The target is chloramphenicol acetyltransferase from Pseudomonadota.

Target sequence: MRAMLMPGVTLGEGAIIAANSVVTKYVPPYAVVGGNPATIIKYRFDEKTIRRLLALEMYTWSPEKFDALKPLICASNIDAIEAASRDFKA

Starting minibinder sequence: HSRRRYFILLPDGSRVEISEEEARRLHSEFDQLLVLAYAGPPERMRKLRPVIPLSERRFLASAVWGGEIYDAYAVERDGDVYFIPRARQ

Here is the predicted structure of the unmutated complex.
Amino acid sequence: MRAMLMPGVTLGEGAIIAANSVVTKYVPPYAVVGGNPATIIKYRFDEKTIRRLLALEMYTWSPEKFDALKPLICASNIDAIEAASRDFKA
Amino acid sequence: HSRRRYFILLPDGSRVEISEEEARRLHSEFDQLLVLAYAGPPERMRKLRPVIPLSERRFLASAVWGGEIYDAYAVERDGDVYFIPRARQ
């Protein structure tokens, strides 16, 4: 069974909803939730890393920027992603 | 005979082979960064909707990227594993 989302629920960027879950309320960014009703199982990263990922707003990047930084994203090297993003000029 | 291969099936219907370590990160750690690295920005994923084999899909989780919800499936076919993100809209 897929995850079920109640009407009007807001999901934070990077959230993961496990199988067989019923989400009844807000899910924080980068939280993993599961169950019925869904509760937070864990966060994907520590609080500092979550703030850094949110600040990057990678979902707003141009395709050119995303493709240029892809090797760093694949390596999950957040320090390098931040540095390269600041220097990117397109 | 052959070693198990792992792929991400992209929204345009193409596939990208990934390492066993990358597959482990996707499966057990829900490493959405790897999916994003291969699938690209949300606008790219939204424009193309891959054809997904209905009878072979197993749902793993839903994930949020750019304010949109994506469902992640795993499909085993001929000994190989395919990770399949799909936009819900």
């Amino acid at each position: 069974m897929r995850a079920m989302l109640m009407p009007g629920v807001t999901l934070g960027e990077g959230a993961i909803i496990a199988a067989n879950s019923v989400v009844t309320k807000y899910v924080p960014p980068y939280a993993v939730v599961g169950g019925n009703p869904a509760t937070i199982i864990k966060y994907r990263f520590d609080e500092k890393t979550i703030r850094r990922l949110l600040a990057l707003e990678m979902y707003t990047w141009s395709p050119e920027k995303f493709d240029a930084l892809k090797p760093l994203i694949c390596a999950s090297n957040i320090d390098a992603i931040e540095a390269a993003s600041r220097d990117f000029k397109a | 005979h052959s070693r198990r291969r792992y792929f991400i099936l992209l929204p345009d219907g193409s596939r990208v082979e990934i390492s066993e370590e990358e597959a482990r990160r996707l499966h057990s750690e829900f490493d959405q960064l790897l999916v994003l690295a291969y699938a690209g920005p949300p606008e790219r994923m939204r424009k193309l909707r891959p054809v997904i084999p209905l009878s072979e899909r197993r749902f793993l989780a839903s994930a949020v990227w750019g304010g949109e919800i994506y469902d992640a499936y795993a499909v085993e076919r001929d000994g190989d594993v395919y990770f399949i993100p799909r936009a819900r809209q």

All structures and effects on binding described here are computed predictions, not laboratory measurements.

Q: In the binder, strand residue W65 rests against target M58, Y59 and F66, loop residue G40 grazes target F66, and strand residue A61 grazes target I16, I17 and A18. What does G40Y/A61I/W65H do to target engagement?

A: Predicted engagement is far weaker, and no reliable bound arrangement emerges. Crowding at the small residues or a shorter side chain at 65 could be responsible. The starting sequence remains the working design.

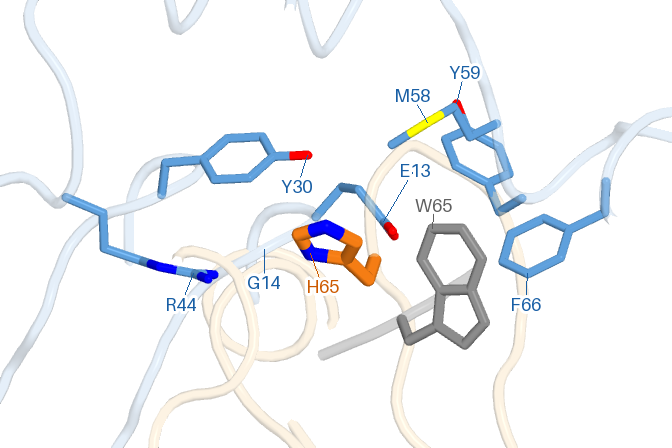
W65H overlaid on the earlier pose near target M58, Y59 and F66, with the old side chain gray, the new one orange and target residues blue. These views use one predicted model apiece and draw its polar contacts as dashes; some don't hold up in repeat predictions, and the text doesn't count them.

Q: Binder loop residue F30 contacts target I16 and hydrogen bonds through its backbone to target R44, while strand residue L60 brushes target A19. Can you tell whether F30L/L60K damages the interface?

A: Yes, predicted binding suffers greatly. The mutant cannot be placed with confidence, so the cause is uncertain, though leucine may cover target I16 less well than a ring does.

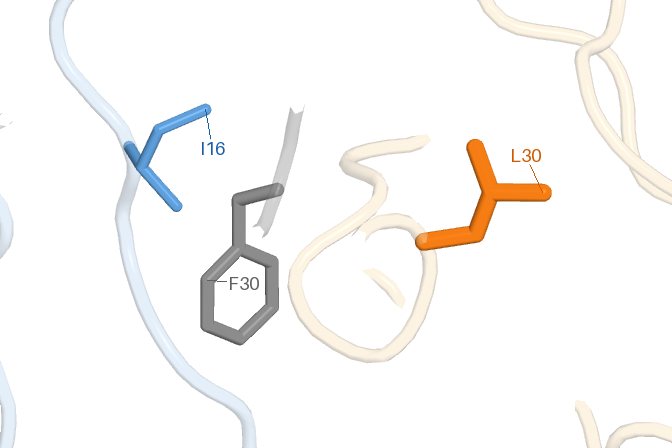
F30L overlaid on the earlier pose beside target I16.

Q: Binder helix residue L33 meets target I73. Along a binder strand, F59 contacts target M1, R2 and A19, and S62 lies against target I17, pairing backbones with it. Would L33D/F59E/S62F make binding worse or better?

A: Far worse, by prediction, with no dependable pose. Burying aspartate against isoleucine is probably costly, and a ring at 62 might obstruct strand pairing.

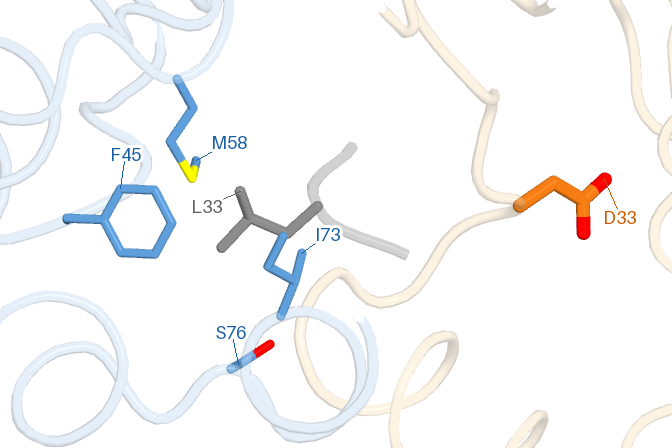
L33D overlaid on the earlier pose among target F45, M58, I73 and S76.

Q: Binder loop residue R88 hydrogen bonds to the backbone of target A3 and sits near the like charge of target R2, which binder F59 touches. Would dropping F59V/R88V from the panel mean missing a better binder?

A: No, predicted binding declines, and the placement is uncertain. Any relief of repulsion may be outweighed by losing the arginine's hydrogen bond.

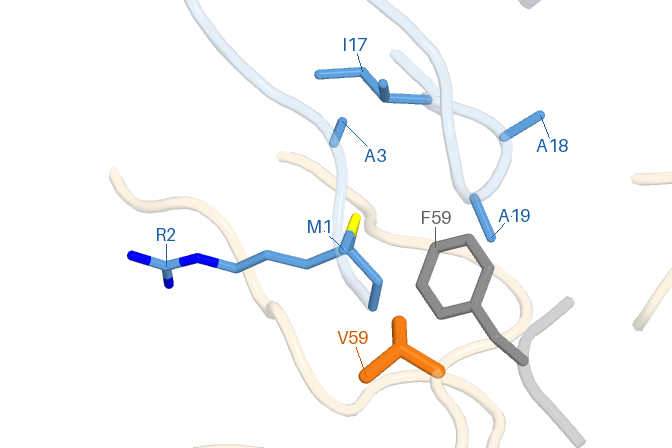
F59V near target M1, R2 and A19.

Q: Binder helix residue A37 nestles against target I73 and C74, F59 lies by target R2, and the loop backbone at G66 hydrogen bonds to target E13. Would A37Y/F59L/G66Y hurt the binder's grip?

A: Yes, the modelled grip weakens sharply. No trustworthy complex shows why, but tyrosine may be too large at 37 or may restrict the loop at 66.

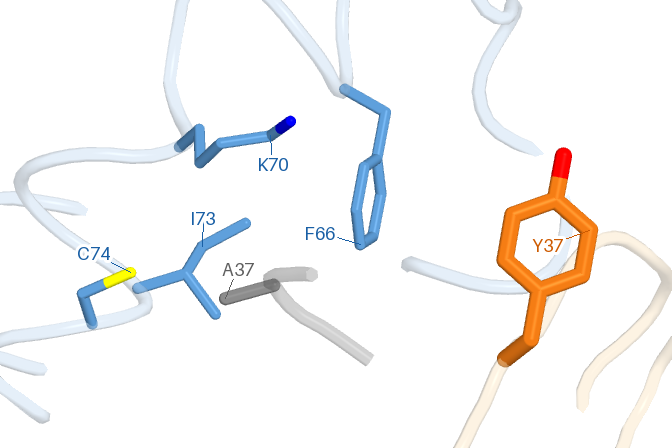
A37Y overlaid on the earlier pose near target F66, K70, I73 and C74.

Q: Binder helix residue Y38 leans on target C74, G40 skims target F66, and F59 meets target M1, R2 and A19. Would Y38R/G40L/F59L count as affinity maturation?

A: No, predicted affinity erodes. The pose is unresolved, though one possibility is that arginine at 38 trades useful ring packing for repulsion from target K70.

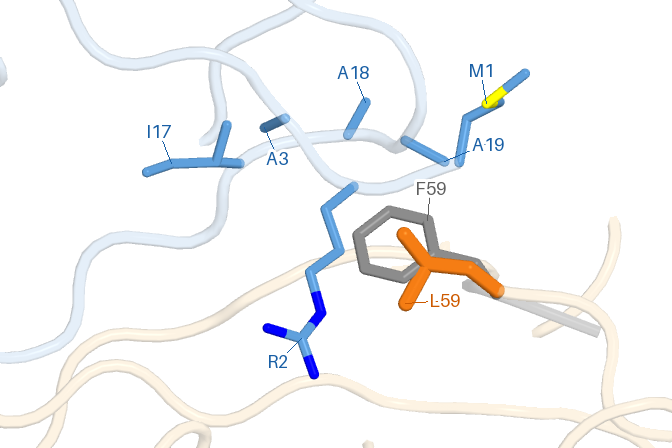
F59L near target M1, R2 and A19.

Q: Binder loop residue P41 sits against target P63 and F66, and binder Y38 against target C74. What consequence do you predict for engagement from Y38S/P41Q?

A: Weaker engagement is expected, with no convincing placement. Both substitutions put polar groups where rings met nonpolar target surface, which plausibly costs packing.

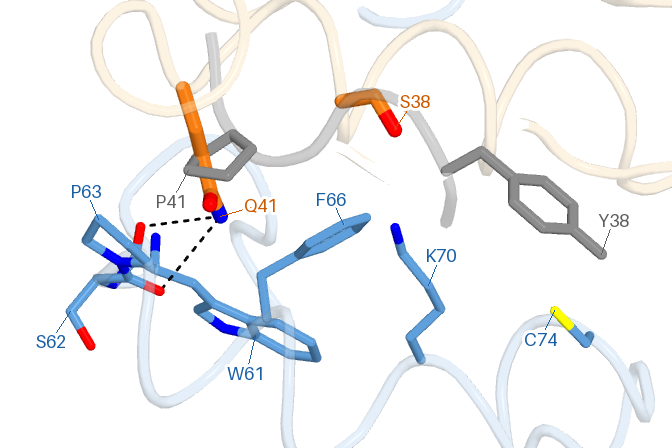
Y38S/P41Q with target P63, F66, K70 and C74.

Q: On separate binder helices, Q32 lightly touches target I16 and R44, and P42 rests on target Y59. Does Q32W/P42I damage the interface?

A: No, predicted binding holds about level, and the working design stays unchanged. W32 still only grazes its neighbours, and I42 makes little contact with target Y59. Binder L33 picks up target M58, while A37 exchanges target C74 for K70, so gains and losses may cancel.

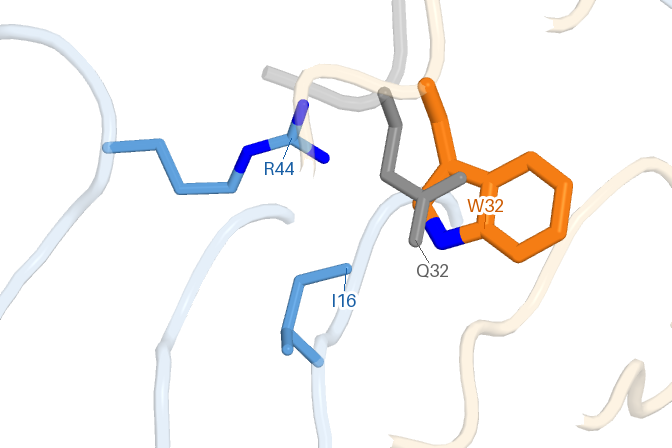
Q32W beside target I16 and R44.

Q: Binder A37 contacts target I73 and C74, F59 contacts target M1, R2 and A19, and W65 contacts target M58, Y59 and F66. Hypothetically, would A37L/F59V/W65A bind worse or better?

A: Far worse in the prediction, leaving no reliable contacts to inspect. Leucine may overfill the space at 37, while alanine may leave a gap at 65.

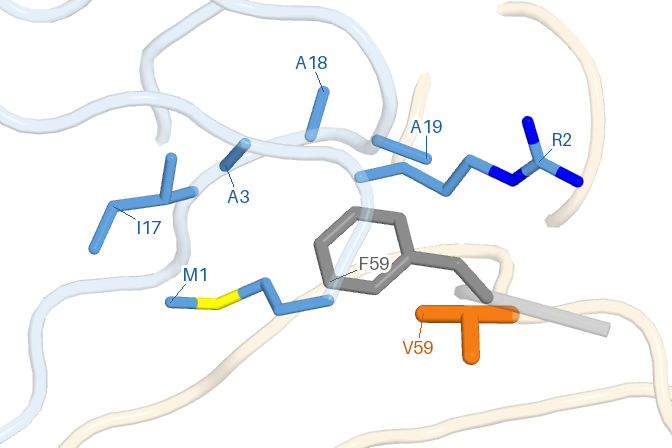
F59V with target M1, R2 and A19.

Q: Binder Q32 brushes target I16 and R44, its helix neighbour V35 has no lasting target contact, and F59 touches target M1, R2 and A19. Would leaving out Q32F/V35L/F59T mean missing a better binder?

A: Yes, it is predicted to bind better and becomes the working design. F32 now packs against target I16, and T59 retains the old ring's partners. Binder Y38 and D71 gain packing with target K70 and R2 respectively, while A37 loses target C74. Covering nonpolar I16 is a plausible benefit, although no substitution is tested alone.

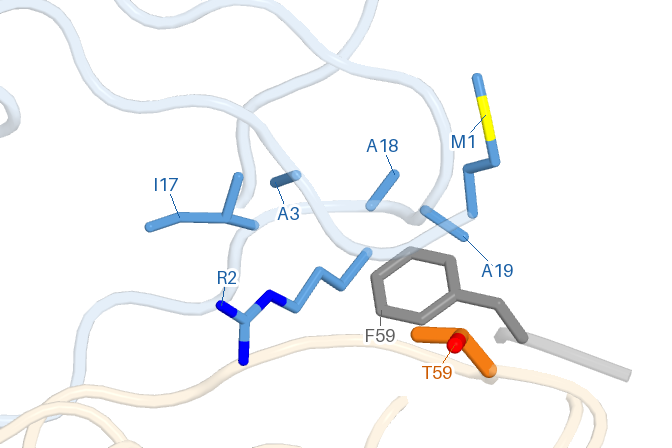
F59T near target M1, R2 and A19.

Q: Binder loop residue R57 makes no steady target contact, and strand residue A63 skims target A15 and I16. Would R57A/A63G hurt the grip?

A: No, the computed grip improves, and both substitutions join the working design. G63 skims the same residues and A57 remains unengaged, so the contacts do not explain the gain.

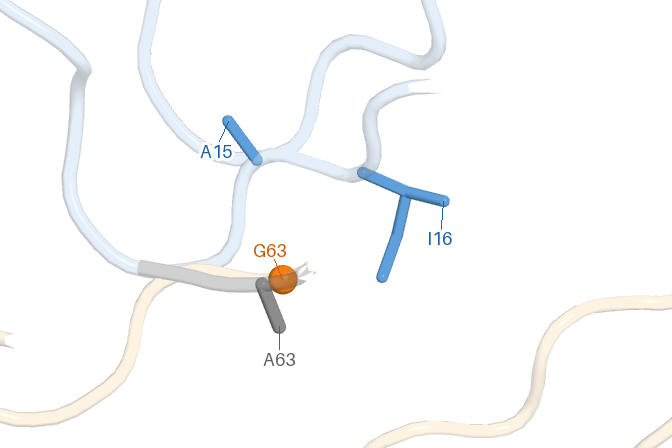
A63G beside target A15 and I16.

Q: On the binder's strands, L60 just reaches target A19, while A72 and D80 have no persistent target partners. Would L60I/A72V/D80N be an affinity-maturing change?

A: Yes, predicted affinity rises, and all three are carried forward. I60 forms a backbone hydrogen bond with target A19, while V72 and N80 stay off the interface. Binder F30 gains target V32 and L33 gains target F45, though R25 loses its hydrogen bond to the backbone of target C74. Beta-branched isoleucine and valine favor strands and may steady the sheet.

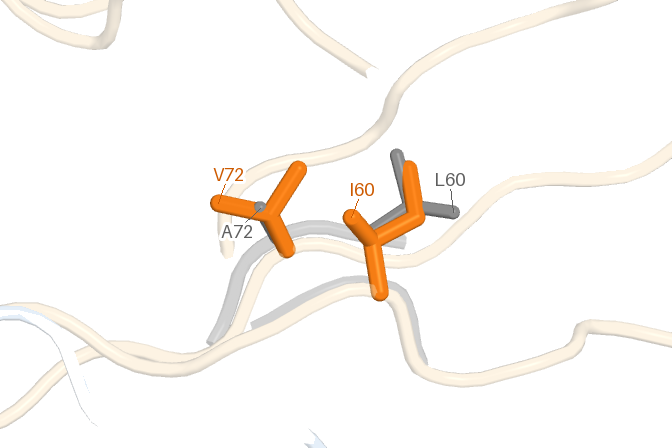
L60I/A72V, with no target residue close enough to be drawn.

Q: Binder I60 now pairs backbones with target A19, and W65 still lies against target M58, Y59 and F66. What do you expect I60K/W65Q to do to engagement?

A: Modelled engagement is much weaker, without a credible pose. Lysine at 60 has now appeared in two heavily weakened mutants and may suit this strand poorly, but glutamine at 65 could also contribute.

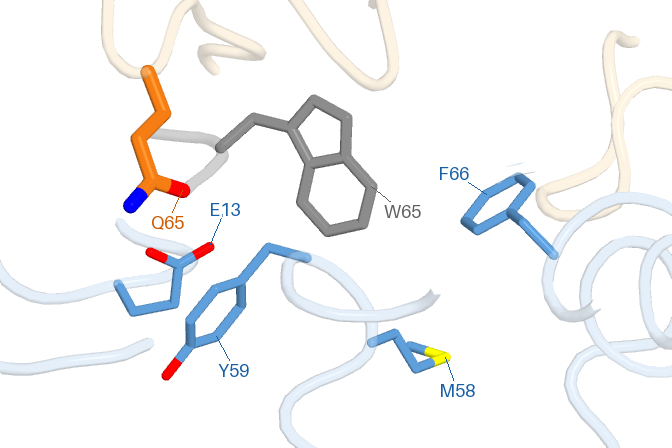
W65Q overlaid on the earlier pose near target E13, M58, Y59 and F66.

Q: Binder W65 covers target M58, Y59 and F66, whereas strand residue A87 has no regular target contact. Can you say whether W65R/A87F damages the interface?

A: No, predicted binding benefits, and this becomes the working design. R65 only brushes target E13, Y59 and F66, and F87 finds no steady partner. Binder F30 recovers its backbone hydrogen bond to target R44, and Y38 its packing with target K70, while some packing with target M1, E13 and C74 is lost. A long, positive side chain may suit the area near E13, but no salt bridge appears, and the contacts leave the gain largely unexplained.

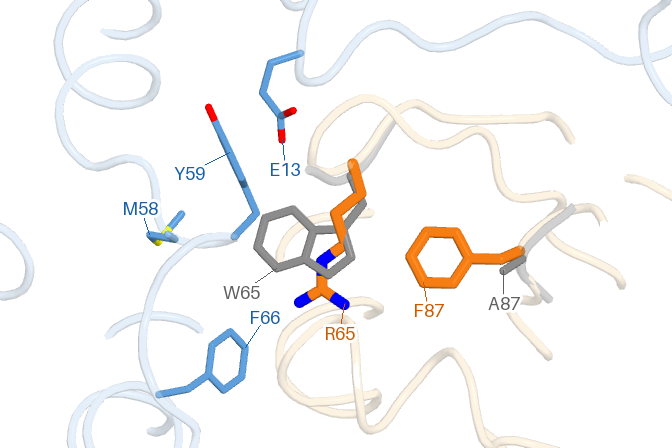
W65R/A87F with target E13, M58, Y59 and F66.

Q: Binder helix residues F32 and E43 touch target I16 and P63 respectively. Strand residue V64 fits against target L11 and G12 and pairs backbones with target G14 and A15. Would F32W/E43Y/V64N make binding worse or better?

A: Much worse, as computed, and no firm pose is found. Tryptophan at 32 was tolerated in an earlier mutant, so polar asparagine against target L11 is a reasonable suspect, though the other substitutions are not cleared.

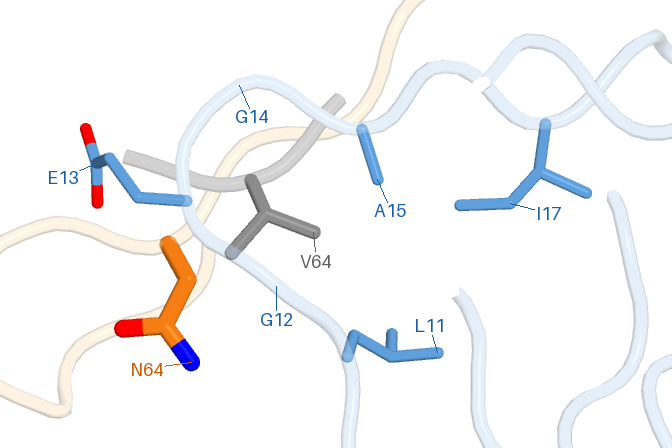
V64N overlaid on the earlier pose near target L11, G12, G14 and A15.

Q: Binder T59 rests against target R2, and S62 both packs and pairs backbones with target I17. Would skipping T59E/S62L mean overlooking a better binder?

A: No, predicted binding falls steeply, and the complex is poorly defined. Bulk at 62 may again disrupt strand pairing, but both mutants that enlarge it also carry glutamate at 59, so the effects cannot be separated.

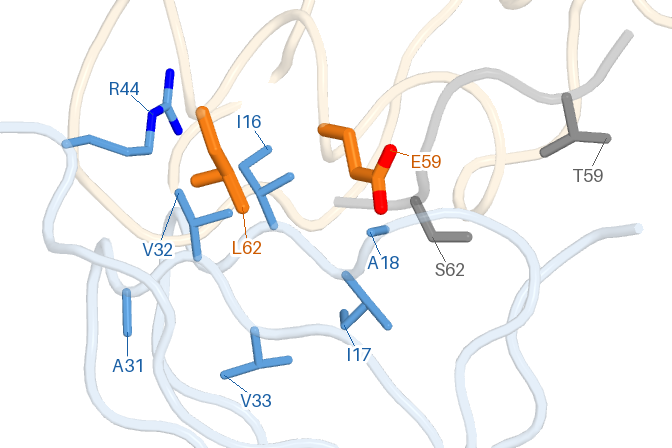
T59E/S62L overlaid on the earlier pose near target I16, I17, A18 and V32.

Q: Binder Y38 lies against target K70 and C74, and the binder's own R44, on the next helix, forms a salt bridge with target D67. Would Y38R/R44E hurt the grip?

A: Yes, it is expected to weaken greatly. R38 only grazes the old partners and E44 loses steady contact, although binder R25, T59 and V64 gain contacts with target C74, M1 and A15 respectively. Lost ring packing and a charge reversal facing D67 probably outweigh those gains.

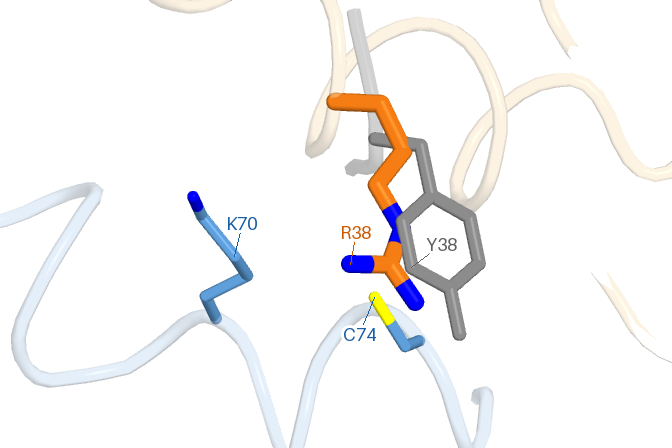
Y38R beside target K70 and C74.

The best design overall carries Q32F/V35L/R57A/F59T/L60I/A63G/W65R/A72V/D80N/A87F. It is predicted to bind far better than the start, with a confidently modelled interface.

Final sequence: HSRRRYFILLPDGSRVEISEEEARRLHSEFDFLLLLAYAGPPERMRKLRPVIPLSEARTIASGVRGGEIYDVYAVERDGNVYFIPRFRQ

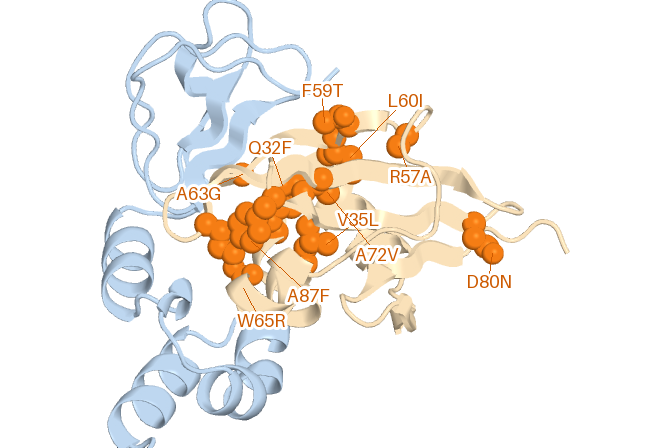
The whole final complex, with the target pale blue, the binder pale orange and side chains that differ from the start as orange spheres.

The predictions favor a binder strand that pairs with the backbone of target G14, A15 and I17, with a small S62 and a nonpolar V64 against target L11. They favor aromatic F30 and F32 over target I16. Against the target's helical face, they favor nonpolar L34 at target C74, small A37 at target I73, the Y38 ring at target K70 and C74, P41 at target P63 and F66, and a positive residue at 44 opposite target D67. Binder D71 supplies a negative partner for target R2, and the G66 backbone bonds to target E13. Binder positions 59 and 65 need not be aromatic, since threonine and arginine serve there in the best design.

The predictions disfavor mutants with bulk at binder positions 37, 40 or 62, charge at 33, 59 or 60, a polar residue at 64, histidine, alanine or glutamine at 65, loss of the ring at 38, or a negative charge at 44. Because every mutant combines substitutions, each preference for a single position remains an inference.